Engineer: The target is an archaeal HTH bat-type domain-containing protein, and the site is an exposed strand with a helix beside it. The binder is a 66-residue minibinder.

Target sequence: MMEAVISLKIPQNWMSEIPEKHPVTIKVIDRVPYSDRGVKDLVEIAGPQDVMDEVLRDIRKNPMVTKVETTMTERGKLIGAVTTSRCDICRILTDSDVFLISAETRDNGKVDWTLVLSDKAVLKDIFDHLKNKSVEAELVKLTKIDDKESLTERQDKIAKVAFERGYFDYPKRISLRELARMFEVSPSTLSEILRKGQRKIVLDYFKKQRQTI

Starting binder: RIVNNGVELIDPAFREIYLRGKSAGYEIIMEPDGDPTVKIYAADEEDRDRKMSLYLDIVEEAWDAN

The predicted pose of the binder on its target:
């Protein structure tokens, strides 16, 4: 199992076109097939509140968009479902042996797909399909999925000692420098080990929340 | 011991990807969480596809060896 990030420009796609005109970011959280050739996307759109009405109008004007259902959150994000009648590029993922984790807009009209897939042969097949549709795509990142969300033995040991010694207390009972001395590393190295461990703990927390759906 | 952009390369597979990738002419960008970012410079689409395929081989071999 691996996680891949690929960056691509989807031609004539509402998600690529909107950020070119408006100072917003769009993130697809979930995607399901719709009809023969379309998709239904659960999306977040973040940006200034005063542009959201124009953004919605422009999404609805797109010839491939057949339905837009939205609500505004308190945080100034627009949450919605956007139904498209046809997106051949989007359908590559629903017809391939992959899981879409997210699709997020980047600068210059590119979209980053974060994918989970079994092996490199599946990834090469996706790139071949994109090439056949004349879509330029770049591989950005590969990560092996095994115990990635688990703490390393070093991260676990340091996090446990940090917790027991009161590093996470207010006021702290041990300083970063004191803790770094105990593990014979620089304070900057210890800070980075703690940060990586904390990130994994937070990711595991959110994975468990998704499992309760 | 390998250090890139102030980050020590501890993971054996990541160290192999960095060394082999850099020797093969890939730009490998270190991230604090240890996941490498790659930038593939190519003259055209066929060159990019070939270079991407070679990079996948380097990564897979490093994962299998470590």
């Amino acid at each position: 199992m691996m996680e891949a990030v690929i960056s691509l420009k989807i031609p004539q796609n509402w998600m690529s076109e909107i950020p070119e005109k408006h100072p917003v970011t769009i993130k697809v959280i979930d995607r399901v097939p719709y009809s023969d050739r379309g998709v239904k996307d659960l999306v977040e759109i973040a940006g200034p509140q005063d542009v959201m009405d124009e953004v919605l109008r422009d999404i609805r004007k797109n010839p491939m968009v057949t339905k837009v259902e939205t609500t505004m959150t308190e945080r100034g994000k627009l949450i919605g479902a956007v139904t498209t009648s046809r997106c051949d590029i989007c359908r590559i993922l629903t017809d391939s042996d992959v899981f879409l984790i997210s699709a997020e807009t980047r600068d210059n009209g590119k979209v980053d797909w974060t994918l989970v897939l079994s092996d490199k042969a599946v990834l090469k097949d996706i790139f071949d399909h994109l090439k056949n549709k004349s879509v330029e795509a770049e591989l950005v990142k590969l990560t092996k999925i095994d115990d990635k969300e688990s703490l390393t033995e070093r991260q676990d040991k340091i996090a446990k000692v940090a917790f027991e010694r009161g590093y996470f207390d207010y006021p702290k009972r041990i300083s970063l420098r004191e803790l770094a001395r105990m593990f014979e590393v620089s304070p900057s190295t210890l800070s980075e080990i703690l940060r990586k461990g904390q990130r994994k703990i937070v990711l595991d927390y959110f994975k468990k929340q998704r499992q309760t759906i | 011991r390998i250090v890139n952009n102030g980050v020590e390369l501890i993971d054996p597979a990541f160290r192999e990807i960095y060394l082999r990738g850099k020797s093969a002419g890939y730009e490998i960008i270190m991230e604090p969480d240890g996941d490498p970012t790659v930038k593939i410079y190519a003259a055209d689409e066929e060159d990019r596809d070939r270079k991407m395929s070679l990079y996948l081989d380097i990564v897979e071999e490093a994962w299998d060896a470590n």

How do they fit together?

Analyst: All structures and binding effects here are computed estimates, with no experimental test behind them. The binder's second strand pairs with the target's strand at V140. Its second helix lies across the target's hydrophobic F127, L139 and L142, among the lysines K120, K124, K131 and K141. Each mutant is compared with the incumbent, the best design so far.

Engineer: Characterise the effect of V38G/S53Q on binding.

Analyst: Unfavourable: binding is predicted to suffer. Binder V38 rests against target V140 and shares a backbone hydrogen bond with it, while S53, in the second helix, hydrogen-bonds to target K124. The mutant has no reliable bound structure. Glycine may loosen the strand as well as remove its packing, but the longer glutamine could contribute too.

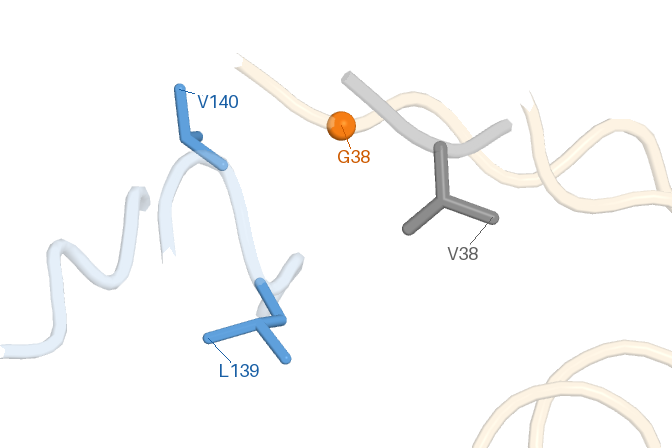
V38G is shown with target L139 and V140, with the old side chain gray, the new one orange and target residues blue. Each close-up shows one of several predicted models, with close polar atoms joined by dashes; some don't hold up in repeat predictions, and the text doesn't count them.

Engineer: Is P36W/E45Y an upgrade?

Analyst: No, a predicted downgrade. P36, in the binder's second strand, only grazes target V140, K141 and L142, and E45, in the second helix, lies against target K131. The mutant cannot be placed with confidence. Tryptophan may crowd the strand pairing, and tyrosine removes a negative charge near a lysine.

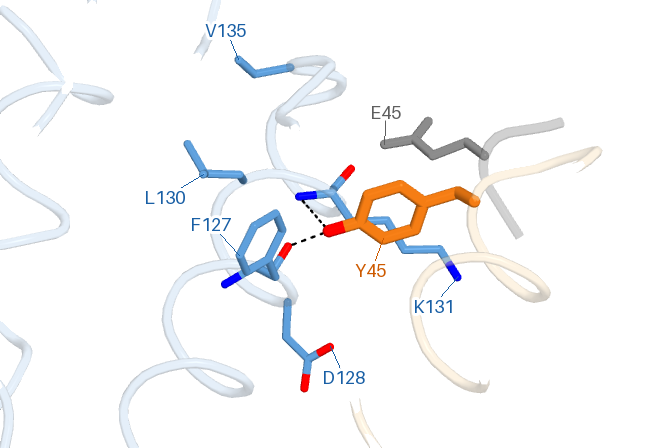
E45Y is shown with target F127, D128, L130, K131 and V135.

Engineer: What is the expected affinity change for W63V?

Analyst: A predicted decrease. Near the end of the binder's second helix, W63 spreads across target M2, L142, T143 and K144. With valine, no dependable binding mode emerges. It is probably too small to cover that surface.

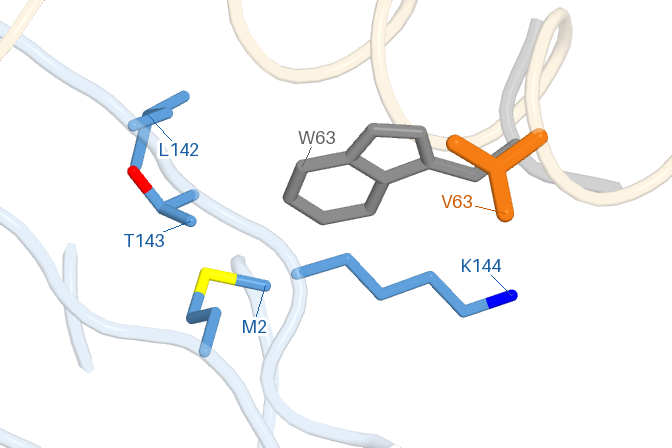
W63V is laid onto the incumbent's pose beside target M2, L142, T143 and K144.

Engineer: I'm worried W63I might wreck binding. Should I be?

Analyst: Binding is predicted to worsen, yes. Isoleucine is a little larger than valine, yet it also leaves the complex uncertain. Hydrophobicity alone seems unable to replace the broad tryptophan ring, and both replacements branch close to the backbone, which limits their fit in a helix. The starting design remains the incumbent.

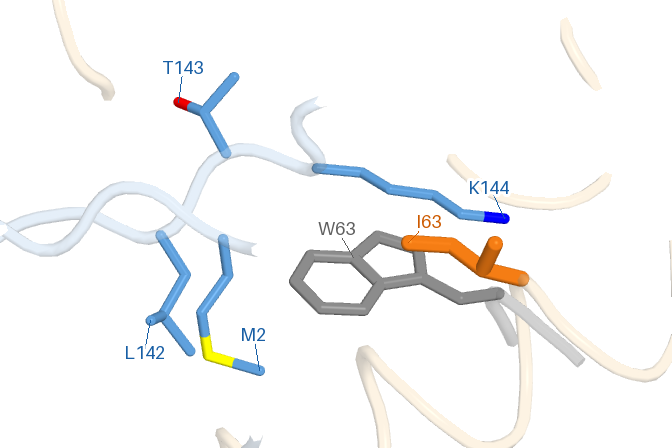
W63I is laid onto the incumbent's pose beside target M2, L142, T143 and K144.

Engineer: How would you characterise T37L/E46D?

Analyst: Highly favourable: predicted binding improves greatly. In the binder's second helix, E46 has no steady partner, whereas D46 forms a salt bridge with target K131. On the strand, T37 brushes target V140 and K141, and L37 brushes only V140. The binder also shifts. Its D35 gains a salt bridge to target K141 and its Y55 reaches target L142, while D35 leaves target T143 and binder R48 loses its bridge to target E138.

The shorter acid may position its charge better for the lysine, but neither substitution can be credited alone. Both carry forward in the new incumbent.

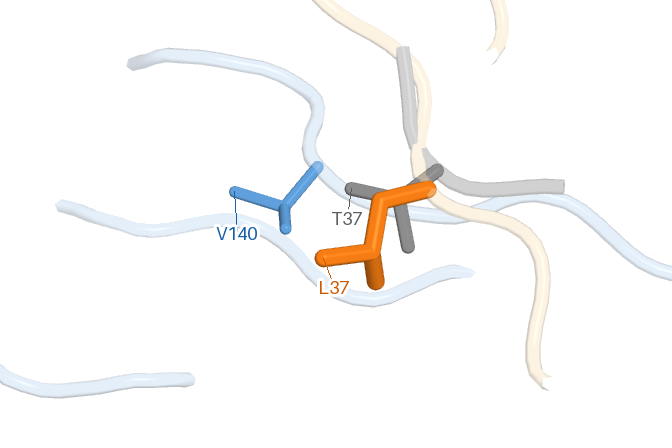
T37L is shown near target V140, with the old binder laid onto the new pose.

Engineer: Is V38Y an upgrade?

Analyst: No, a large predicted downgrade. Like valine, the tyrosine contacts target L139 and V140 and keeps the backbone hydrogen bond. Nearby, however, binder D35 and K39 lose their salt bridges to target K141 and E138, although binder D57 gains one to target K124. The bulky ring may disturb the charge pairs along the strand.

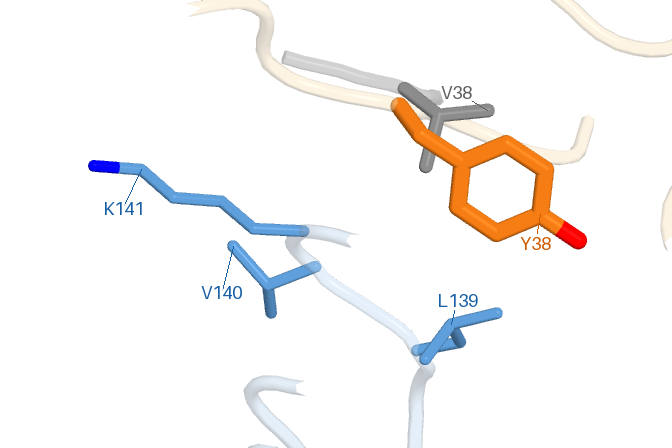
V38Y is shown with target L139, V140 and K141.

Engineer: What affinity change is expected for Y55F/E60R?

Analyst: A large predicted decrease. In the binder's second helix, Y55 covers target L139 and L142, and E60 lies along target K120 and forms a salt bridge with it. The mutant yields no trustworthy complex. Arginine would turn that attraction into repulsion, and losing the tyrosine hydroxyl may also matter.

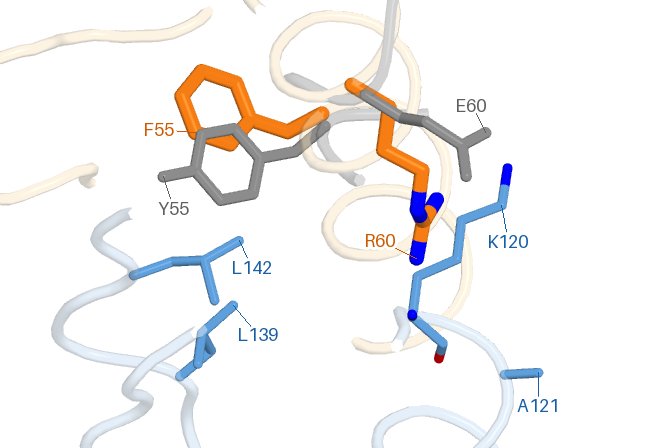
Y55F/E60R is laid onto the incumbent's pose beside target K120, A121, L139 and L142.

Engineer: Should I worry about I10K/D11R?

Analyst: Yes, binding is predicted to worsen sharply. Neither of these binder loop residues has a steady target contact in the incumbent, and the mutant's placement is uncertain, so contacts don't explain the result. Added positive charge might be unwelcome at a lysine-rich site.

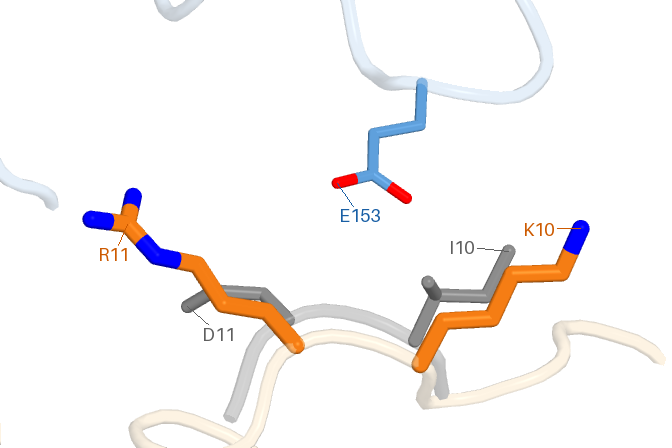
I10K/D11R is laid onto the incumbent's pose with target E153.

Engineer: Characterise the effect of G34S.

Analyst: Neutral: predicted binding is essentially unaltered. G34, in the binder's second strand, has no steady partner, and serine only skims target K141 and R195. As the pose shifts, binder D35 trades its salt bridge with target K141 for one with R199 and approaches the like-charged target E3. These changes may roughly cancel, and the incumbent keeps glycine.

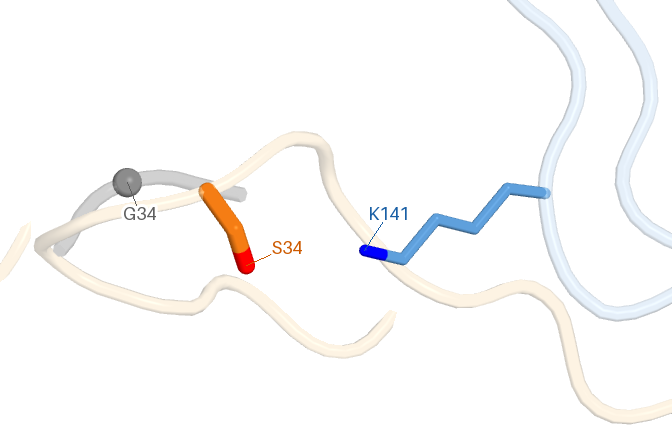
G34S is shown near target K141, with the old binder laid onto the new pose.

Engineer: Does R48K/Y55F count as an upgrade?

Analyst: No, it is modelled as a major downgrade. In the incumbent's second helix, R48 just reaches target A137, while Y55 sits against target L139 and L142. Both substitutions are conservative, yet no convincing complex results. Y55F now appears in two poor mutants, which casts suspicion on losing the hydroxyl without isolating it.

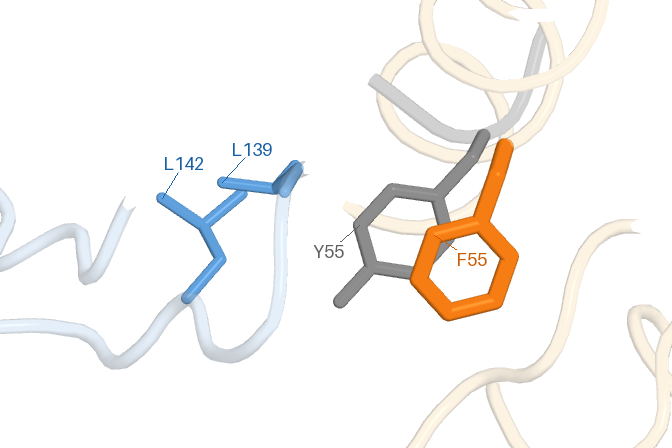
Y55F is laid onto the incumbent's pose beside target L139 and L142.

Engineer: What is the expected affinity change for D33E/D49G?

Analyst: A steep predicted decrease. Binder loop position 33 has no steady contact with either acid. D49, in the second helix, forms a salt bridge with target K131, which glycine gives up. The binder moves, and its D35 and K39 lose their bridges to target K141 and E138. Removing an acid and making the helix more flexible is a plausible cause, though D33E may play a part.

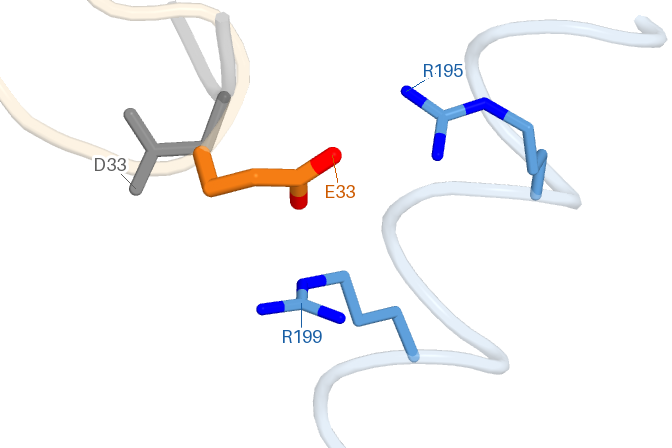
D33E is shown with target R195 and R199, with the old binder laid onto the new pose.

Engineer: I'm worried G34L/D35Y might hurt binding. Should I be?

Analyst: Yes, binding is expected to be much weaker. Binder G34 makes no lasting contact, but D35 both leans on target K141 and pairs with its charge. The mutant has no well-defined position on the target. Tyrosine cannot supply that salt bridge, and two bulky neighbours may crowd the strand.

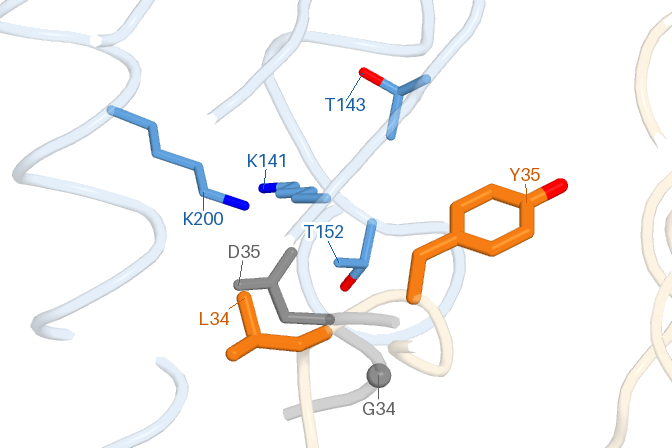
G34L/D35Y is laid onto the incumbent's pose beside target K141, T143, T152 and K200.

Engineer: Describe the effect of R48F/D49Q on binding.

Analyst: Very unfavourable: predicted binding suffers badly. Binder R48 has only a glancing contact with target A137, while D49 pairs with target K131. No reliable arrangement emerges for the mutant. Neutral glutamine would forfeit the salt bridge, as glycine does, and phenylalanine may fit poorly next door.

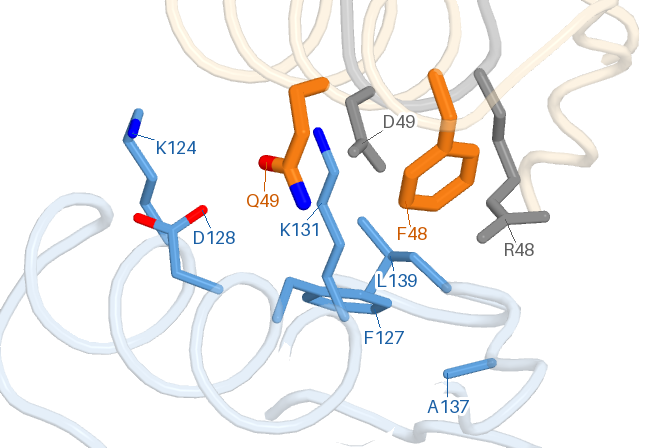
R48F/D49Q is shown with target K124, F127, D128, K131, A137 and L139.

Engineer: Is D35L/Y41N an upgrade?

Analyst: No, a severe predicted downgrade. Leucine removes the charge that binder D35 offers target K141. Y41, in a binder loop, has no steady target contact, though it could support the fold. The mutant's binding mode is unresolved. Both uncharged replacements for D35 fare poorly, which suggests the acid matters, but each comes with another substitution.

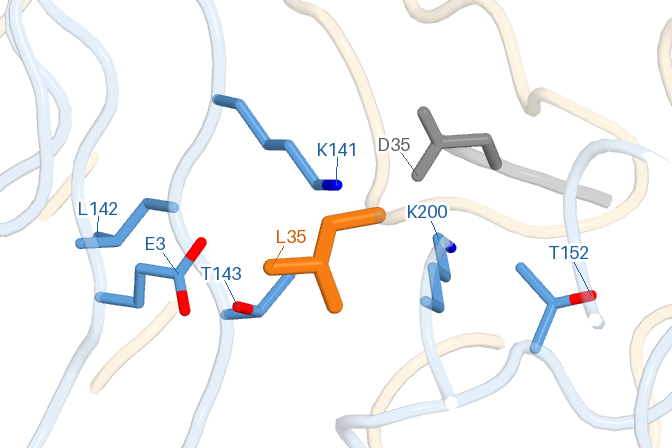
D35L is laid onto the incumbent's pose beside target E3, K141, L142, T143, T152 and K200.

Engineer: What change in affinity should I expect from R48K/M52L?

Analyst: A predicted increase. Where binder R48 only grazes target A137, K48 hydrogen-bonds to its backbone. A helical turn away, L52 covers target F127 and L139 as methionine does. The pose shifts, bringing binder D49 against target K131 and near the like-charged D128. Binder S53 loses its hydrogen bond to target K124, and binder L56 leaves target L123.

The new hydrogen bond or the less flexible leucine could be responsible. Since lysine is acceptable here, Y55F looks the likelier problem in R48K/Y55F, although the context differs. R48K/M52L joins the incumbent.

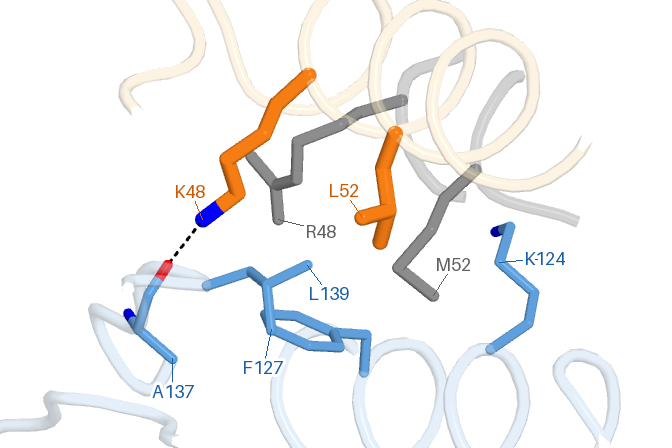
R48K/M52L is shown with target K124, F127, A137 and L139.

Engineer: Should I worry that F14V might wreck binding?

Analyst: No, it is predicted to enhance it. Position 14 is in the binder's first helix, and neither residue steadily touches the target. The pose shifts so that binder E31 forms a salt bridge with target K141 and binder S53 regains its hydrogen bond to target K124, while binder D49 stops packing against target K131. The effect seems indirect, perhaps through the binder's internal packing. F14V is carried forward.

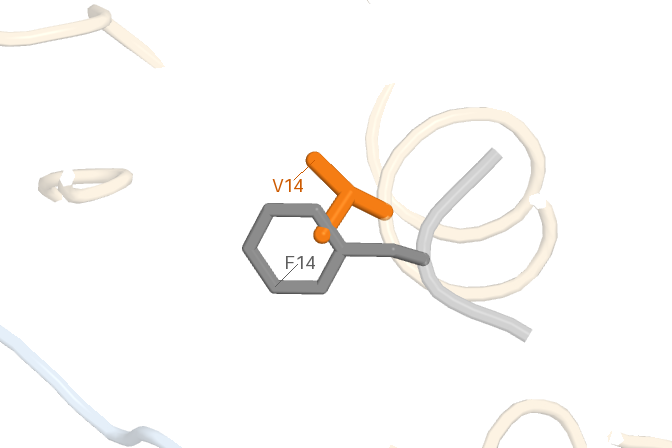
F14V is shown with no target residue close enough to be drawn.

Engineer: Characterise the effect of W63Y/N66D.

Analyst: Strongly unfavourable: computed binding suffers greatly. Binder W63 spans target M2, L142, T143 and K144, whereas tyrosine meets target S188 in a shifted pose. The binder's terminal position 66 has no steady contact either way. Binder D46 and S53 lose their links to target K131 and K124, although binder D49 moves away from target D128. Taken with valine and isoleucine, this suggests that the patch favors tryptophan's size and shape, but N66D may contribute.

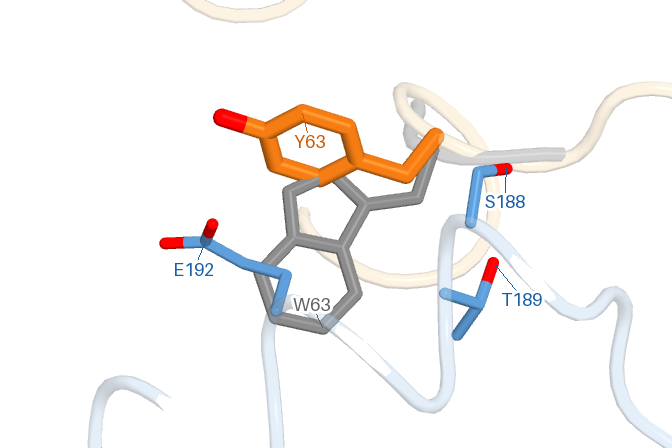
W63Y is shown with target S188, T189 and E192, with the old binder laid onto the new pose.

Engineer: Is E31D/L56D an upgrade?

Analyst: No, a large predicted downgrade. E31, in the binder's first strand, forms a salt bridge with target K141, and L56, in the second helix, rests against target K120. The mutant cannot be placed reliably. The shorter D31 may fall short of its partner, and D56 puts a charge beside hydrophobic surface, a cost that the nearby lysine may not repay.

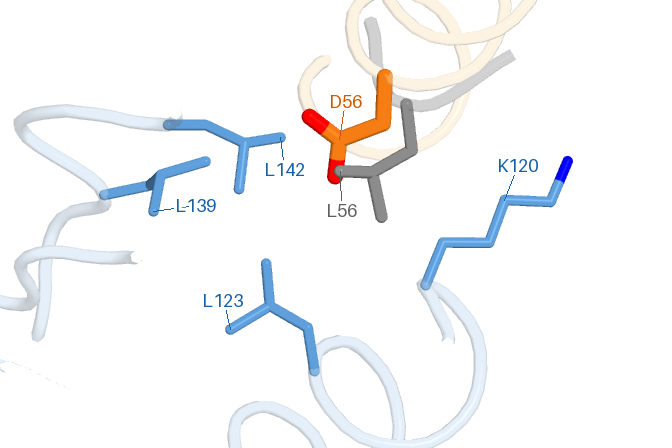
L56D is laid onto the incumbent's pose beside target K120, L123, L139 and L142.

Engineer: Which design comes out best overall?

Analyst: The one carrying F14V/T37L/E46D/R48K/M52L. Its predicted binding is far better than the starting design's, and its interface is modelled with confidence.

Final binder: RIVNNGVELIDPAVREIYLRGKSAGYEIIMEPDGDPLVKIYAADEDDKDRKLSLYLDIVEEAWDAN

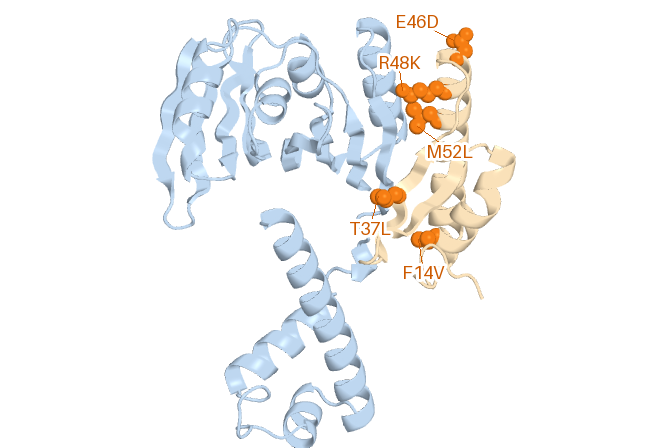
The whole final complex is shown with the target pale blue, the binder pale orange and the side chains that differ from the start as orange spheres.

Engineer: What does this target want from a binder?

Analyst: The predictions favor a paired strand and a hydrophobic helix face bordered by acids. On the binder's strand, compact V38 suits target L139 and V140. On its helix, L52, Y55 and V59 cover target F127, L139 and L142, L56 meets target K120, and the broad W63 spans the patch around target M2.

Around that core, binder E31 and D35 pair with target K141, D46 and D49 with target K131, and D57 and E60 with target K120. Binder K39 pairs with target E138, while K48 and S53 supply hydrogen bonds to target A137 and K124. Away from the interface, valine is favored over phenylalanine at binder position 14.

The predictions argue against shrinking binder W63 or putting a bulky ring at 38. Less directly, because the substitutions come in pairs, they also disfavor removing the acids at 35, 49 and 60, putting glycine at 38, dropping the Y55 hydroxyl, placing an acid at 56, and adding positive charge at 10 and 11.